# Fitting a minibinder to a bacterial DUF2284 protein

How does a binder cover exposed leucines and valines when glutamates lie right beside them? Nonpolar side chains tend to benefit from burial, while carboxylates need water or a polar partner. This site on a bacterial DUF2284 domain-containing protein presents both to a 63-residue helical minibinder.

Target sequence: MRNFLDLLELARHLGAVDATLIEVKDIVVRDELAGMCLEPRCDGYGRSLSCPPQVAGPQGFREMMPEYNKALVFKLEVPKEVAFSFERNEVLALIHEIGAEVETAARKMGAIQARAFAGGSCKELFCADYPECRVLDEGKPCRNPHLARPSMSGHGIDVGKLMETAGWPQNSVIAKDGATATFTGLVLLE

Starting binder: DDRDRDEDDIEALELLDDEELERMRSKRFRRLFKIWMRHGADPEAIARFLAFMMENRRRFRQR

Predicted complex (target, then binder):
């Protein structure tokens, strides 16, 4: 059995304030959460590989869940006002980056099916300076294949329940008065 | 550039050892640090953020 504890340390080294392992069977998927991206459509809809309709969706995620037993969940904490500012995109980009590095490290350890999930539109986060997505609109290779990851919300993943399963209270690890916001990433391991 | 940093950023960096300074030179960690400094979190929250990031150095040493 592979020792995933090194991946928890990697996630923390990369910037996560906490990381833990969970059972994949405990991940809650709700169709209506993916539907919120459709109605009203979020800015990422149809524009990126990380958002609907390009992702596998809730059903696709449920179909992949039986292939896994363990997942790594990690979080960043930032000042609460960041969630209501344009700088939330910096945090979402960090979630993509950390998740992709953990996924890559897991695959190098032999978890060849490891898959990271993040949040936000990869088009907005990594390709804002380009008019369109190279893959969707030109049929060419992604500009950021080592960074961009599919969104959890586009798969209907209930992030609130994910955090409960991870044993993370609503309160901040860094600040005890609710002065922070939490951003979460997920890596299916094996 | 370095001249665009505020004095709080500079003072916090002076408290770090070489390994921690190398982590701060990581573009990813520096982006997180700037977010914390820019958004006016109280000094205790910033100190706890830095203390948490320092704990990673201790873990590397223990292996």
């Amino acid at each position: 059995m592979r020792n995933f504890l090194d991946l928890l340390e990697l996630a923390r080294h990369l910037g996560a304030v906490d990381a833990t392992l969970i059972e994949v069977k405990d991940i809650v998927v709700r169709d209506e959460l993916a539907g919120m991206c459709l109605e009203p459509r979020c800015d990422g809809y149809g524009r990126s590989l990380s958002c609907p309709p390009q992702v596998a969706g809730p059903q696709g995620f449920r179909e992949m869940m039986p292939e896994y037993n363990k997942a790594l969940v990690f979080k960043l904490e930032v000042p609460k006002e960041v969630a209501f500012s344009f700088e939330r995109n910096e945090v979402l980009a960090l979630i993509h980056e950390i998740g992709a590095e953990v996924e890559t490290a897991a695959r190098k350890m032999g978890a060849i099916q490891a898959r990271a999930f993040a949040g936000g539109s990869c088009k907005e986060l990594f390709c804002a300076d380009y008019p369109e997505c190279r893959v969707l609109d030109e049929g060419k290779p992604c500009r950021n294949p080592h960074l961009a990851r599919p969104s959890m919300s586009g798969h209907g993943i209930d992030v609130g329940k994910l955090m409960e399963t991870a044993g993370w209270p609503q309160n901040s690890v860094i600040a005890k008065d609710g002065a922070t916001a939490t951003f979460t990433g997920l890596v299916l391991l094996e | 550039d370095d001249r665009d940093r505020d004095e709080d950023d500079i003072e916090a960096l002076e408290l770090l050892d070489d390994e921690e300074l190398e982590r701060m030179r990581s573009k990813r960690f520096r982006r997180l640090f700037k977010i914390w400094m820019r958004h006016g979190a109280d000094p205790e929250a910033i100190a706890r953020f830095l203390a948490f990031m320092m704990e990673n150095r201790r873990r590397f040493r223990q292996r």

All structures and binding effects here are computed, and none has been tested by experiment. Each variant makes one or more swaps in the running best, initially the starting binder.

## 1. L32→F, R38→M, A41→L

Binder L32 rests on target G15, L76 and L94, R38 pairs with target E87, and loop residue A41 has no steady partner. What happens when all three change?

Prediction: The calculation disfavors the variant and finds no reliable docking arrangement. Crowding at position 32 or the missing salt bridge could be responsible.

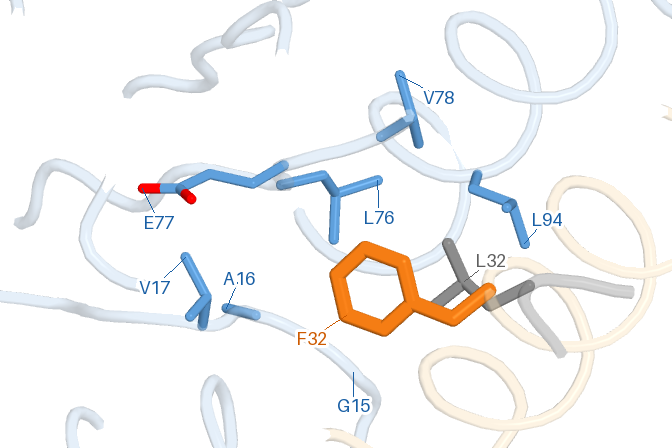
L32→F overlaid on the earlier pose near target G15, L76 and L94, with the old side chain gray, the new one orange and target residues blue. Each close-up shows one of several predicted models, with close polar atoms joined by dashes; the text goes by what most predictions agree on, which may be fewer bonds.

## 2. F49→V

In helix 3, binder F49 leans against target I174. What does a smaller hydrophobe do here?

Prediction: Predicted binding is essentially unchanged, and F49 stays. Valine still reaches target I174, suggesting that this contact needs no ring.

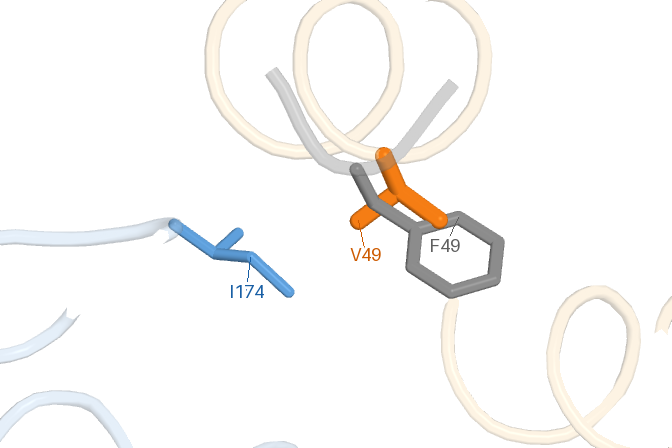
F49→V beside target I174.

## 3. I35→R

In helix 2, binder I35 touches target V78, V82 and E90. How does arginine fare among these mixed neighbors?

Prediction: Predicted affinity falls, and the binder's placement becomes uncertain. Burying a charge beside two valines may cost more than the glutamate can repay.

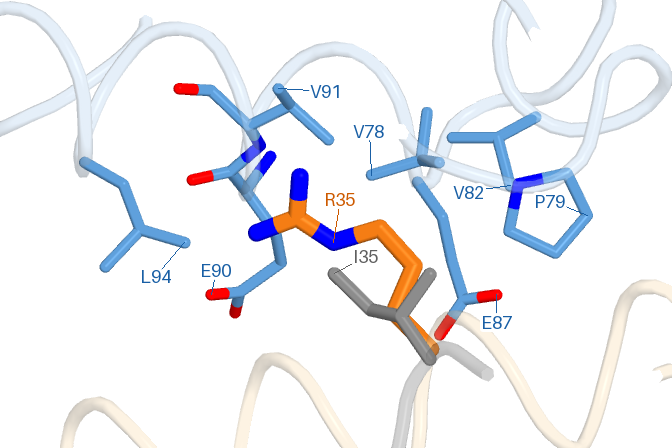
I35→R overlaid on the earlier pose near target V78, V82 and E90.

## 4. L32→K

Binder L32 covers target G15, L76 and L94. What if lysine takes its place?

Prediction: The swap is predicted to destabilize the complex. No dependable pose emerges, plausibly because this nonpolar patch poorly accommodates a charged amine.

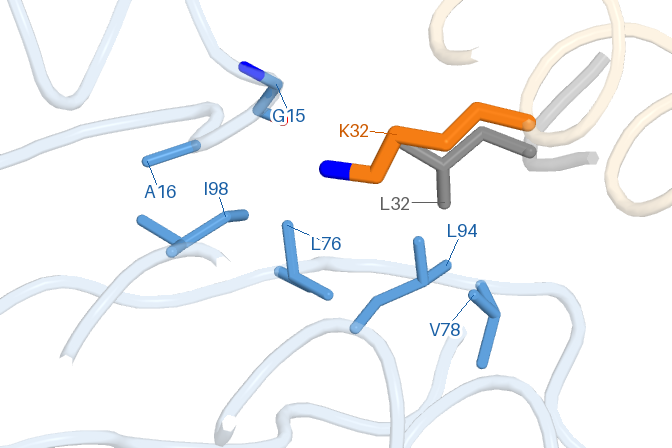
L32→K overlaid on the earlier pose near target G15, L76 and L94.

## 5. W36→M, R48→A, F49→H, F52→V

Binder W36 hydrogen-bonds to the target's E77 backbone and touches its V78, P79, I174 and T180. Binder R48 bonds to the backbone of target I174, F49 touches that same residue, and F52 meets target V17. What follows from replacing all four?

Prediction: Predicted binding is reduced, with no well-defined pose. Losing two backbone hydrogen bonds and some packing surface is a likely cause, though no single swap can be blamed.

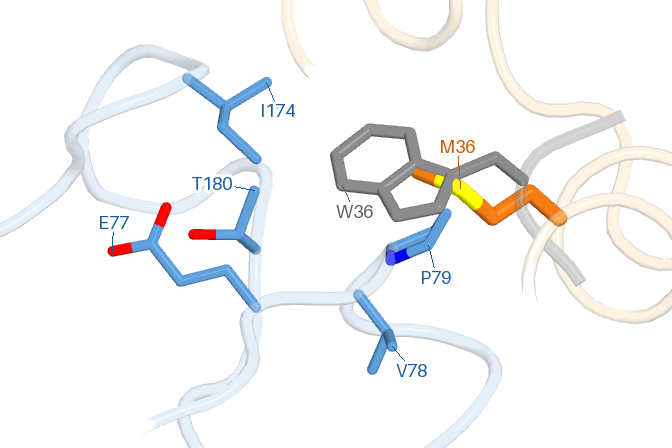
W36→M near target E77, V78, P79 and I174.

## 6. R31→K, L32→Q, F60→L

Binder R31 forms salt bridges with target E90 and E97, L32 covers target L76 and L94, and F60 touches target H13. How does this combination compare?

Prediction: Predicted affinity holds about level, and the starting binder remains the running best. The variant docks differently: K31 has no steady partner, Q32 meets target E87, and L60 meets target E97. It therefore says little about what the original pose tolerates.

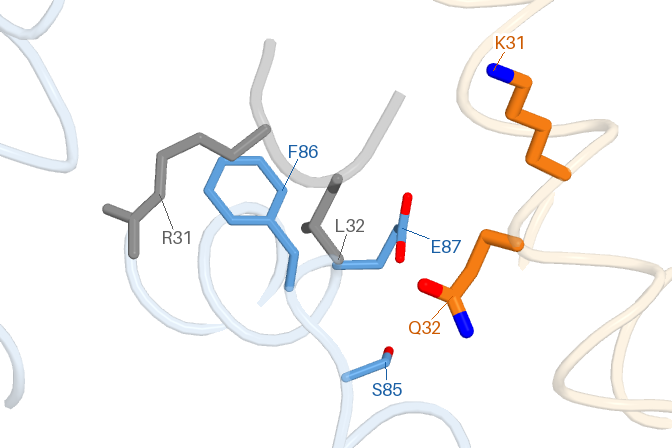
L32→Q and R31→K near target S85, F86 and E87, with the old binder overlaid on the new pose.

## 7. F60→L

Binder F60 lies against target H13. What does leucine alone do?

Prediction: The calculation shows no clear preference, so F60 stays. Leucine keeps the histidine contact, apparently covering enough of the same surface.

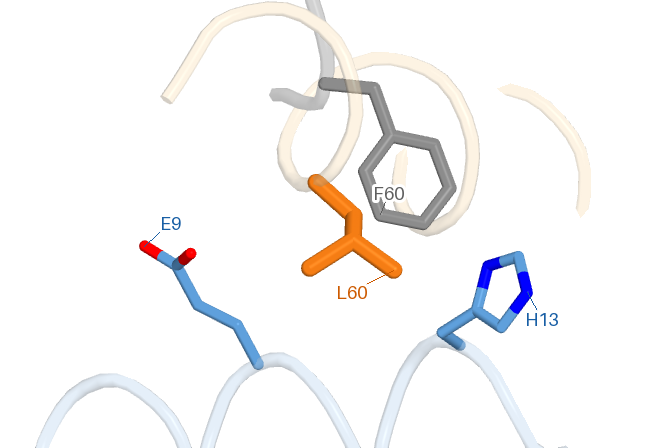
F60→L beside target E9 and H13.

## 8. R38→H, F52→D, R59→Q

Binder R38 pairs with target E87, F52 touches target V17, and R59 sits near the like-charged target R12. What comes of shifting the charges?

Prediction: Predicted binding is about the same, and the swaps are not kept. H38 hydrogen-bonds to target E87 and D52 still touches target V17, but binder W36, R48 and F49 lose contacts with target I174. Relieved repulsion may offset those losses.

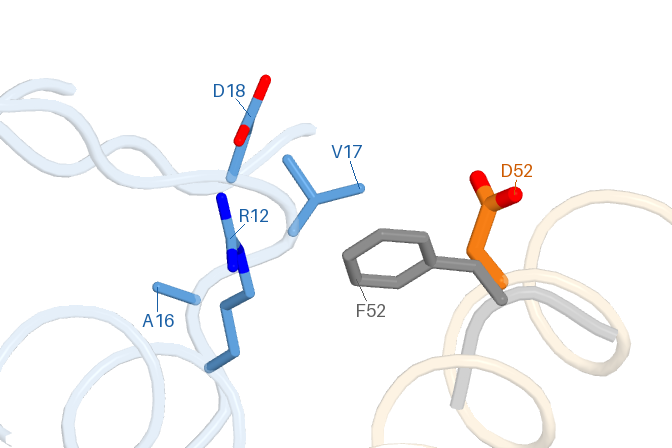
F52→D near target R12, V17 and D18.

## 9. F29→V

Binder F29, in helix 2, makes no steady target contact. What effect does shrinking it have?

Prediction: Predicted affinity rises, making this variant the running best. V29 only grazes target H13, L14 and G15, while binder R57 gains a contact with target H13. Removing the ring may let the helices settle more closely.

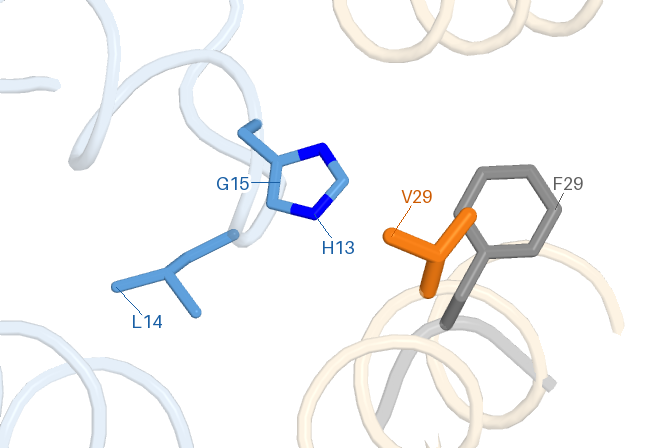
F29→V near target H13, L14 and G15.

## 10. D9→M

Binder D9, in helix 1, has no steady target partner. How does methionine fare?

Prediction: The swap is predicted to diminish binding. M9 also lacks a steady partner, so the contacts do not explain the result.

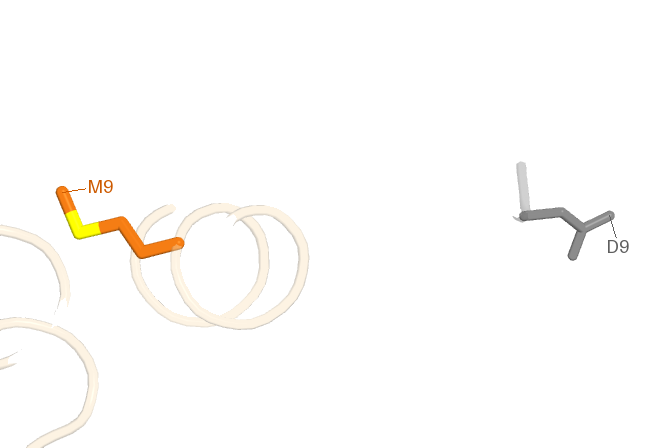
D9→M with the old binder overlaid on the new pose and no target residue close enough to draw.

## 11. E7→D, R31→D, R38→I

Binder E7 brushes target R143, while R31 and R38 pair with target glutamates. What happens with two aspartates and an isoleucine?

Prediction: Predicted affinity falls sharply, and no trustworthy pose is found. The likely problem is removing both arginines while placing an acid near target E90 and E97.

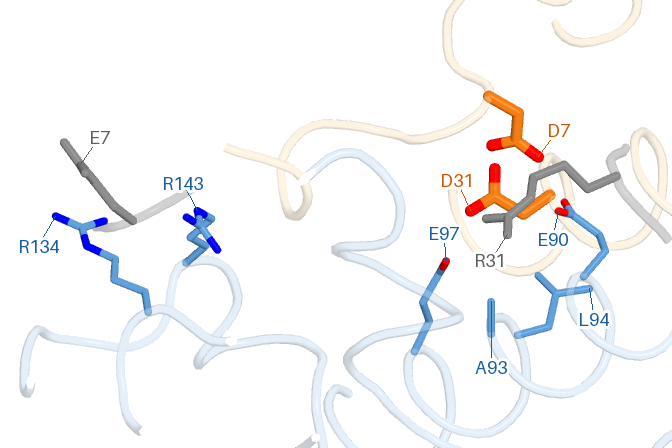
R31→D and E7→D overlaid on the earlier pose, with target E90, E97 and R143.

## 12. N56→Y

Binder N56 touches target R12 and hydrogen-bonds to the target backbone at R12 and A16. What does tyrosine bring?

Prediction: This swap is disfavored by the calculation. Y56 rests on target R12 but makes neither hydrogen bond, which may explain the loss in this setting.

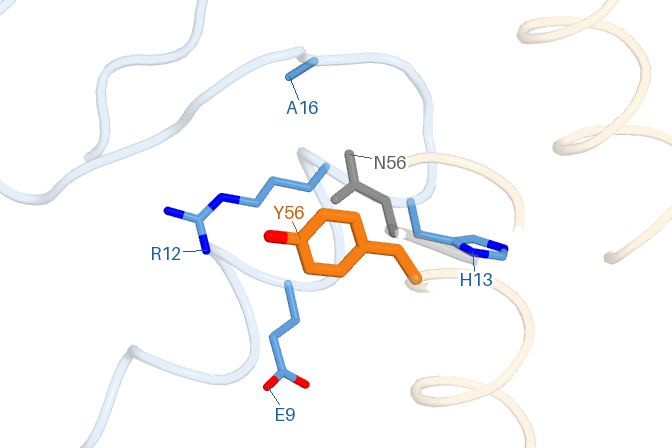
N56→Y near target R12, H13 and A16.

## 13. R31→H, H39→R, F49→I, F60→V

Binder R31 bridges target E90 and E97, and H39 hydrogen-bonds to target E87 beside P79. Binder F49 touches target I174, and F60 spans target E9, L10 and H13. How do these swaps add up?

Prediction: They are predicted to destabilize the complex greatly, leaving its geometry unresolved. Lost salt bridges and a longer side chain at position 39 are possible contributors.

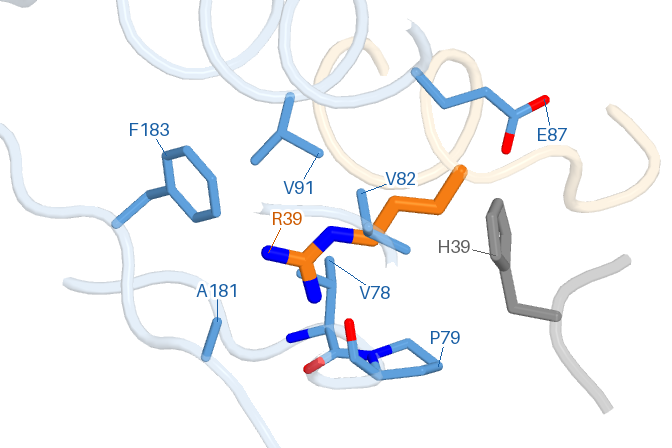
H39→R overlaid on the earlier pose near target P79, V82 and E87.

## 14. R28→I, M53→Q, N56→Y, F60→W

Binder R28 touches target L94 and pairs with target E97 and E101. In helix 3, M53 meets target G15 and V17, N56 bonds to target backbone, and F60 spans target E9, L10 and H13. What is the net effect?

Prediction: Predicted binding is greatly improved, and all four swaps enter the running best. I28 nestles against target L14, L94 and I98. Y56 now hydrogen-bonds to the target's V17 backbone, W60 keeps phenylalanine's partners, and Q53 makes only glancing contact. Binder L15 and L21 also gain packing.

A better nonpolar fit may outweigh the lost salt bridges, but no swap is isolated. Y56 is disfavored alone, so its companions either change its fit or outweigh its cost.

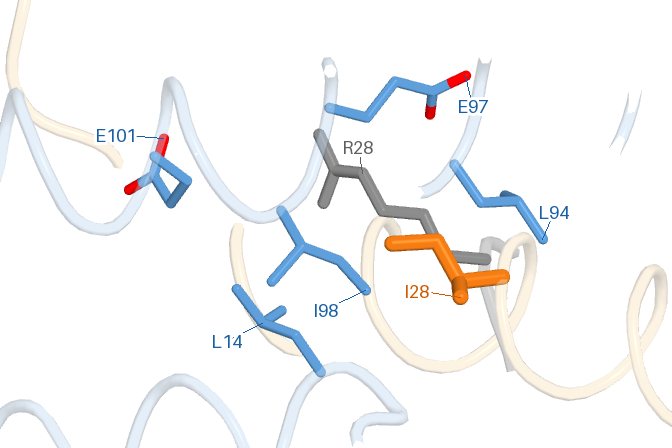
R28→I among target L14, L94, E97, I98 and E101.

## 15. E11→Y, W36→M, G40→K, R59→H

Binder E11 has no steady partner, W36 bonds to the target's E77 backbone amid broad packing, G40 grazes target P79, and R59 lies near target R12. How does the complex respond?

Prediction: The calculation strongly disfavors this variant. M36 only skims target E77 and P79, and neither K40 nor H59 holds a contact. Y11 reaches a separate patch around target L49 and P150, apparently too little compensation for what tryptophan supplies.

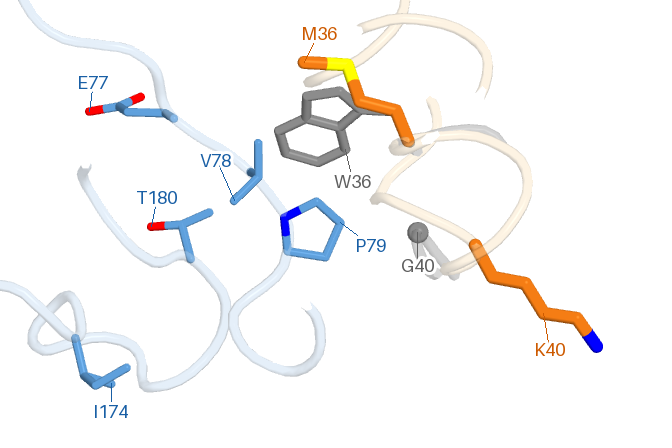
W36→M and G40→K near target E77, P79 and I174.

## 16. L16→F, L32→F, H39→R

Binder loop residue L16 touches target E101, and L32 covers target G15, L76 and L94. Binder H39 lies against target P79, E81 and V82 and bonds to target E87. What do larger side chains do?

Prediction: Predicted binding is greatly reduced. F32 adds target V78 and R39 pairs with target E87, while F16 makes only faint contacts. Elsewhere, binder R31 loses target E90 and I35 loses target V78, suggesting that added bulk disturbs helix 2.

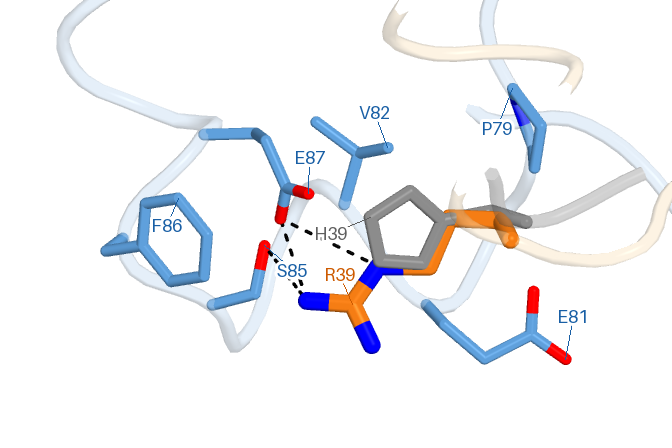
H39→R near target P79, S85 and E87.

## 17. L16→F, S26→T, H39→A

Binder L16 touches target E101, S26 has no steady partner, and H39 bonds to target E87 beside P79. Where does this trio lead?

Prediction: It is predicted to boost binding and becomes the running best. A39 touches only target P79, F16 makes faint contacts, and T26 has no steady one. Binder Q53 gains a hydrogen bond to the target's G15 backbone. A smaller residue at 39 may ease the fit, although its contribution is not isolated.

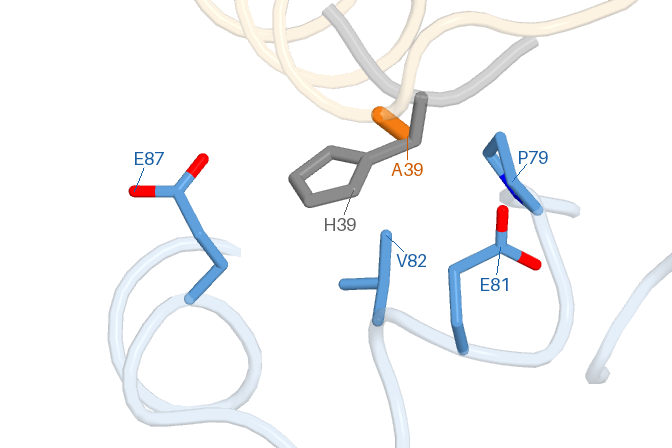
H39→A near target P79, V82 and E87.

## 18. E22→R, R25→E, Q53→M, Y56→N

Binder E22 grazes target H13 and R25 rests on it. Binder Q53 and Y56 bond to the target backbone at G15 and V17, respectively. What if the first pair trades charges and the second reverts?

Prediction: Predicted affinity falls steeply, so the running best stands. E25 still touches target H13, M53 meets target G15 without a hydrogen bond, and N56 bonds to target R12 and A16. Binder F52 loses target I174, and R57 loses target H13. Helix 3 may fit less well, though the charge swaps could also matter.

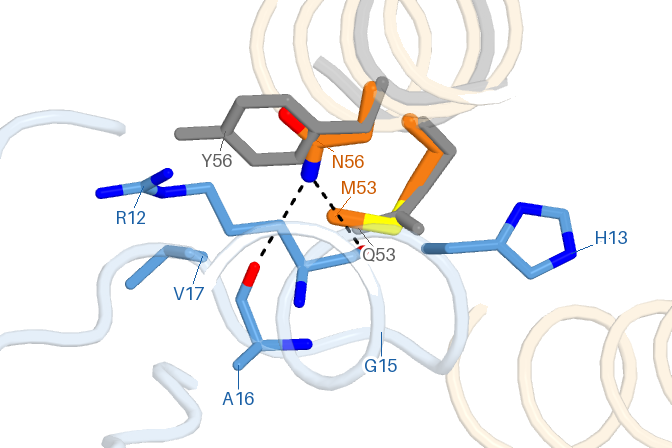
Y56→N and Q53→M near target R12, G15, A16 and V17.

## What this target wants

The overall best is variant 17, with predicted binding greatly improved over the start and a confidently modeled interface. It carries L16→F, S26→T, R28→I, F29→V, H39→A, M53→Q, N56→Y and F60→W.

Final binder: DDRDRDEDDIEALELFDDEELERMRTKIVRRLFKIWMRAGADPEAIARFLAFQMEYRRRWRQR

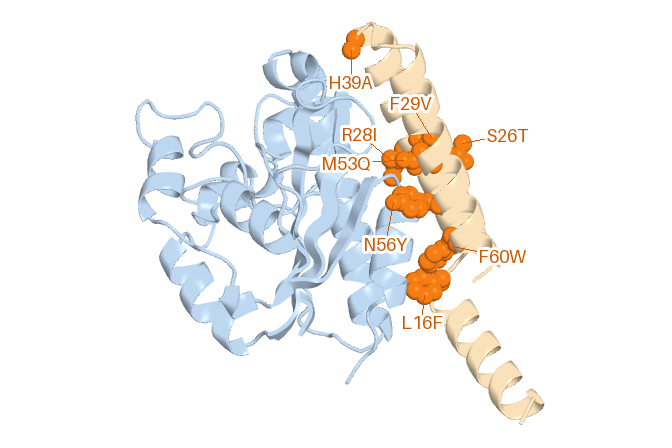
The whole final complex, with the target pale blue, the binder pale orange and side chains that differ from the start as orange spheres.

Along binder helix 2, the predictions favor aliphatic side chains at 28, 32 and 35, covering target L14, L76, V78, V82, L94 and I98. Beside them, binder R31 and R38 pair with target glutamates, and W36 combines broad packing with a backbone hydrogen bond. Valine is preferred to phenylalanine at 29, the only gain traced to a single swap, and alanine suffices at 39.

On helix 3, the favored design bonds to target backbone through R48, Q53 and Y56, with the last two supported only in combination with other swaps. Positions 49 and 60 supply packing and, in the starting binder, accept smaller hydrophobes.

The predictions argue against positive charge at binder 32 or 35, and against combinations that remove W36, put an acid at 31, or add bulk at 32 or 39. They favor fitting the whole helical face, since a new contact at one position can come with losses at its neighbors.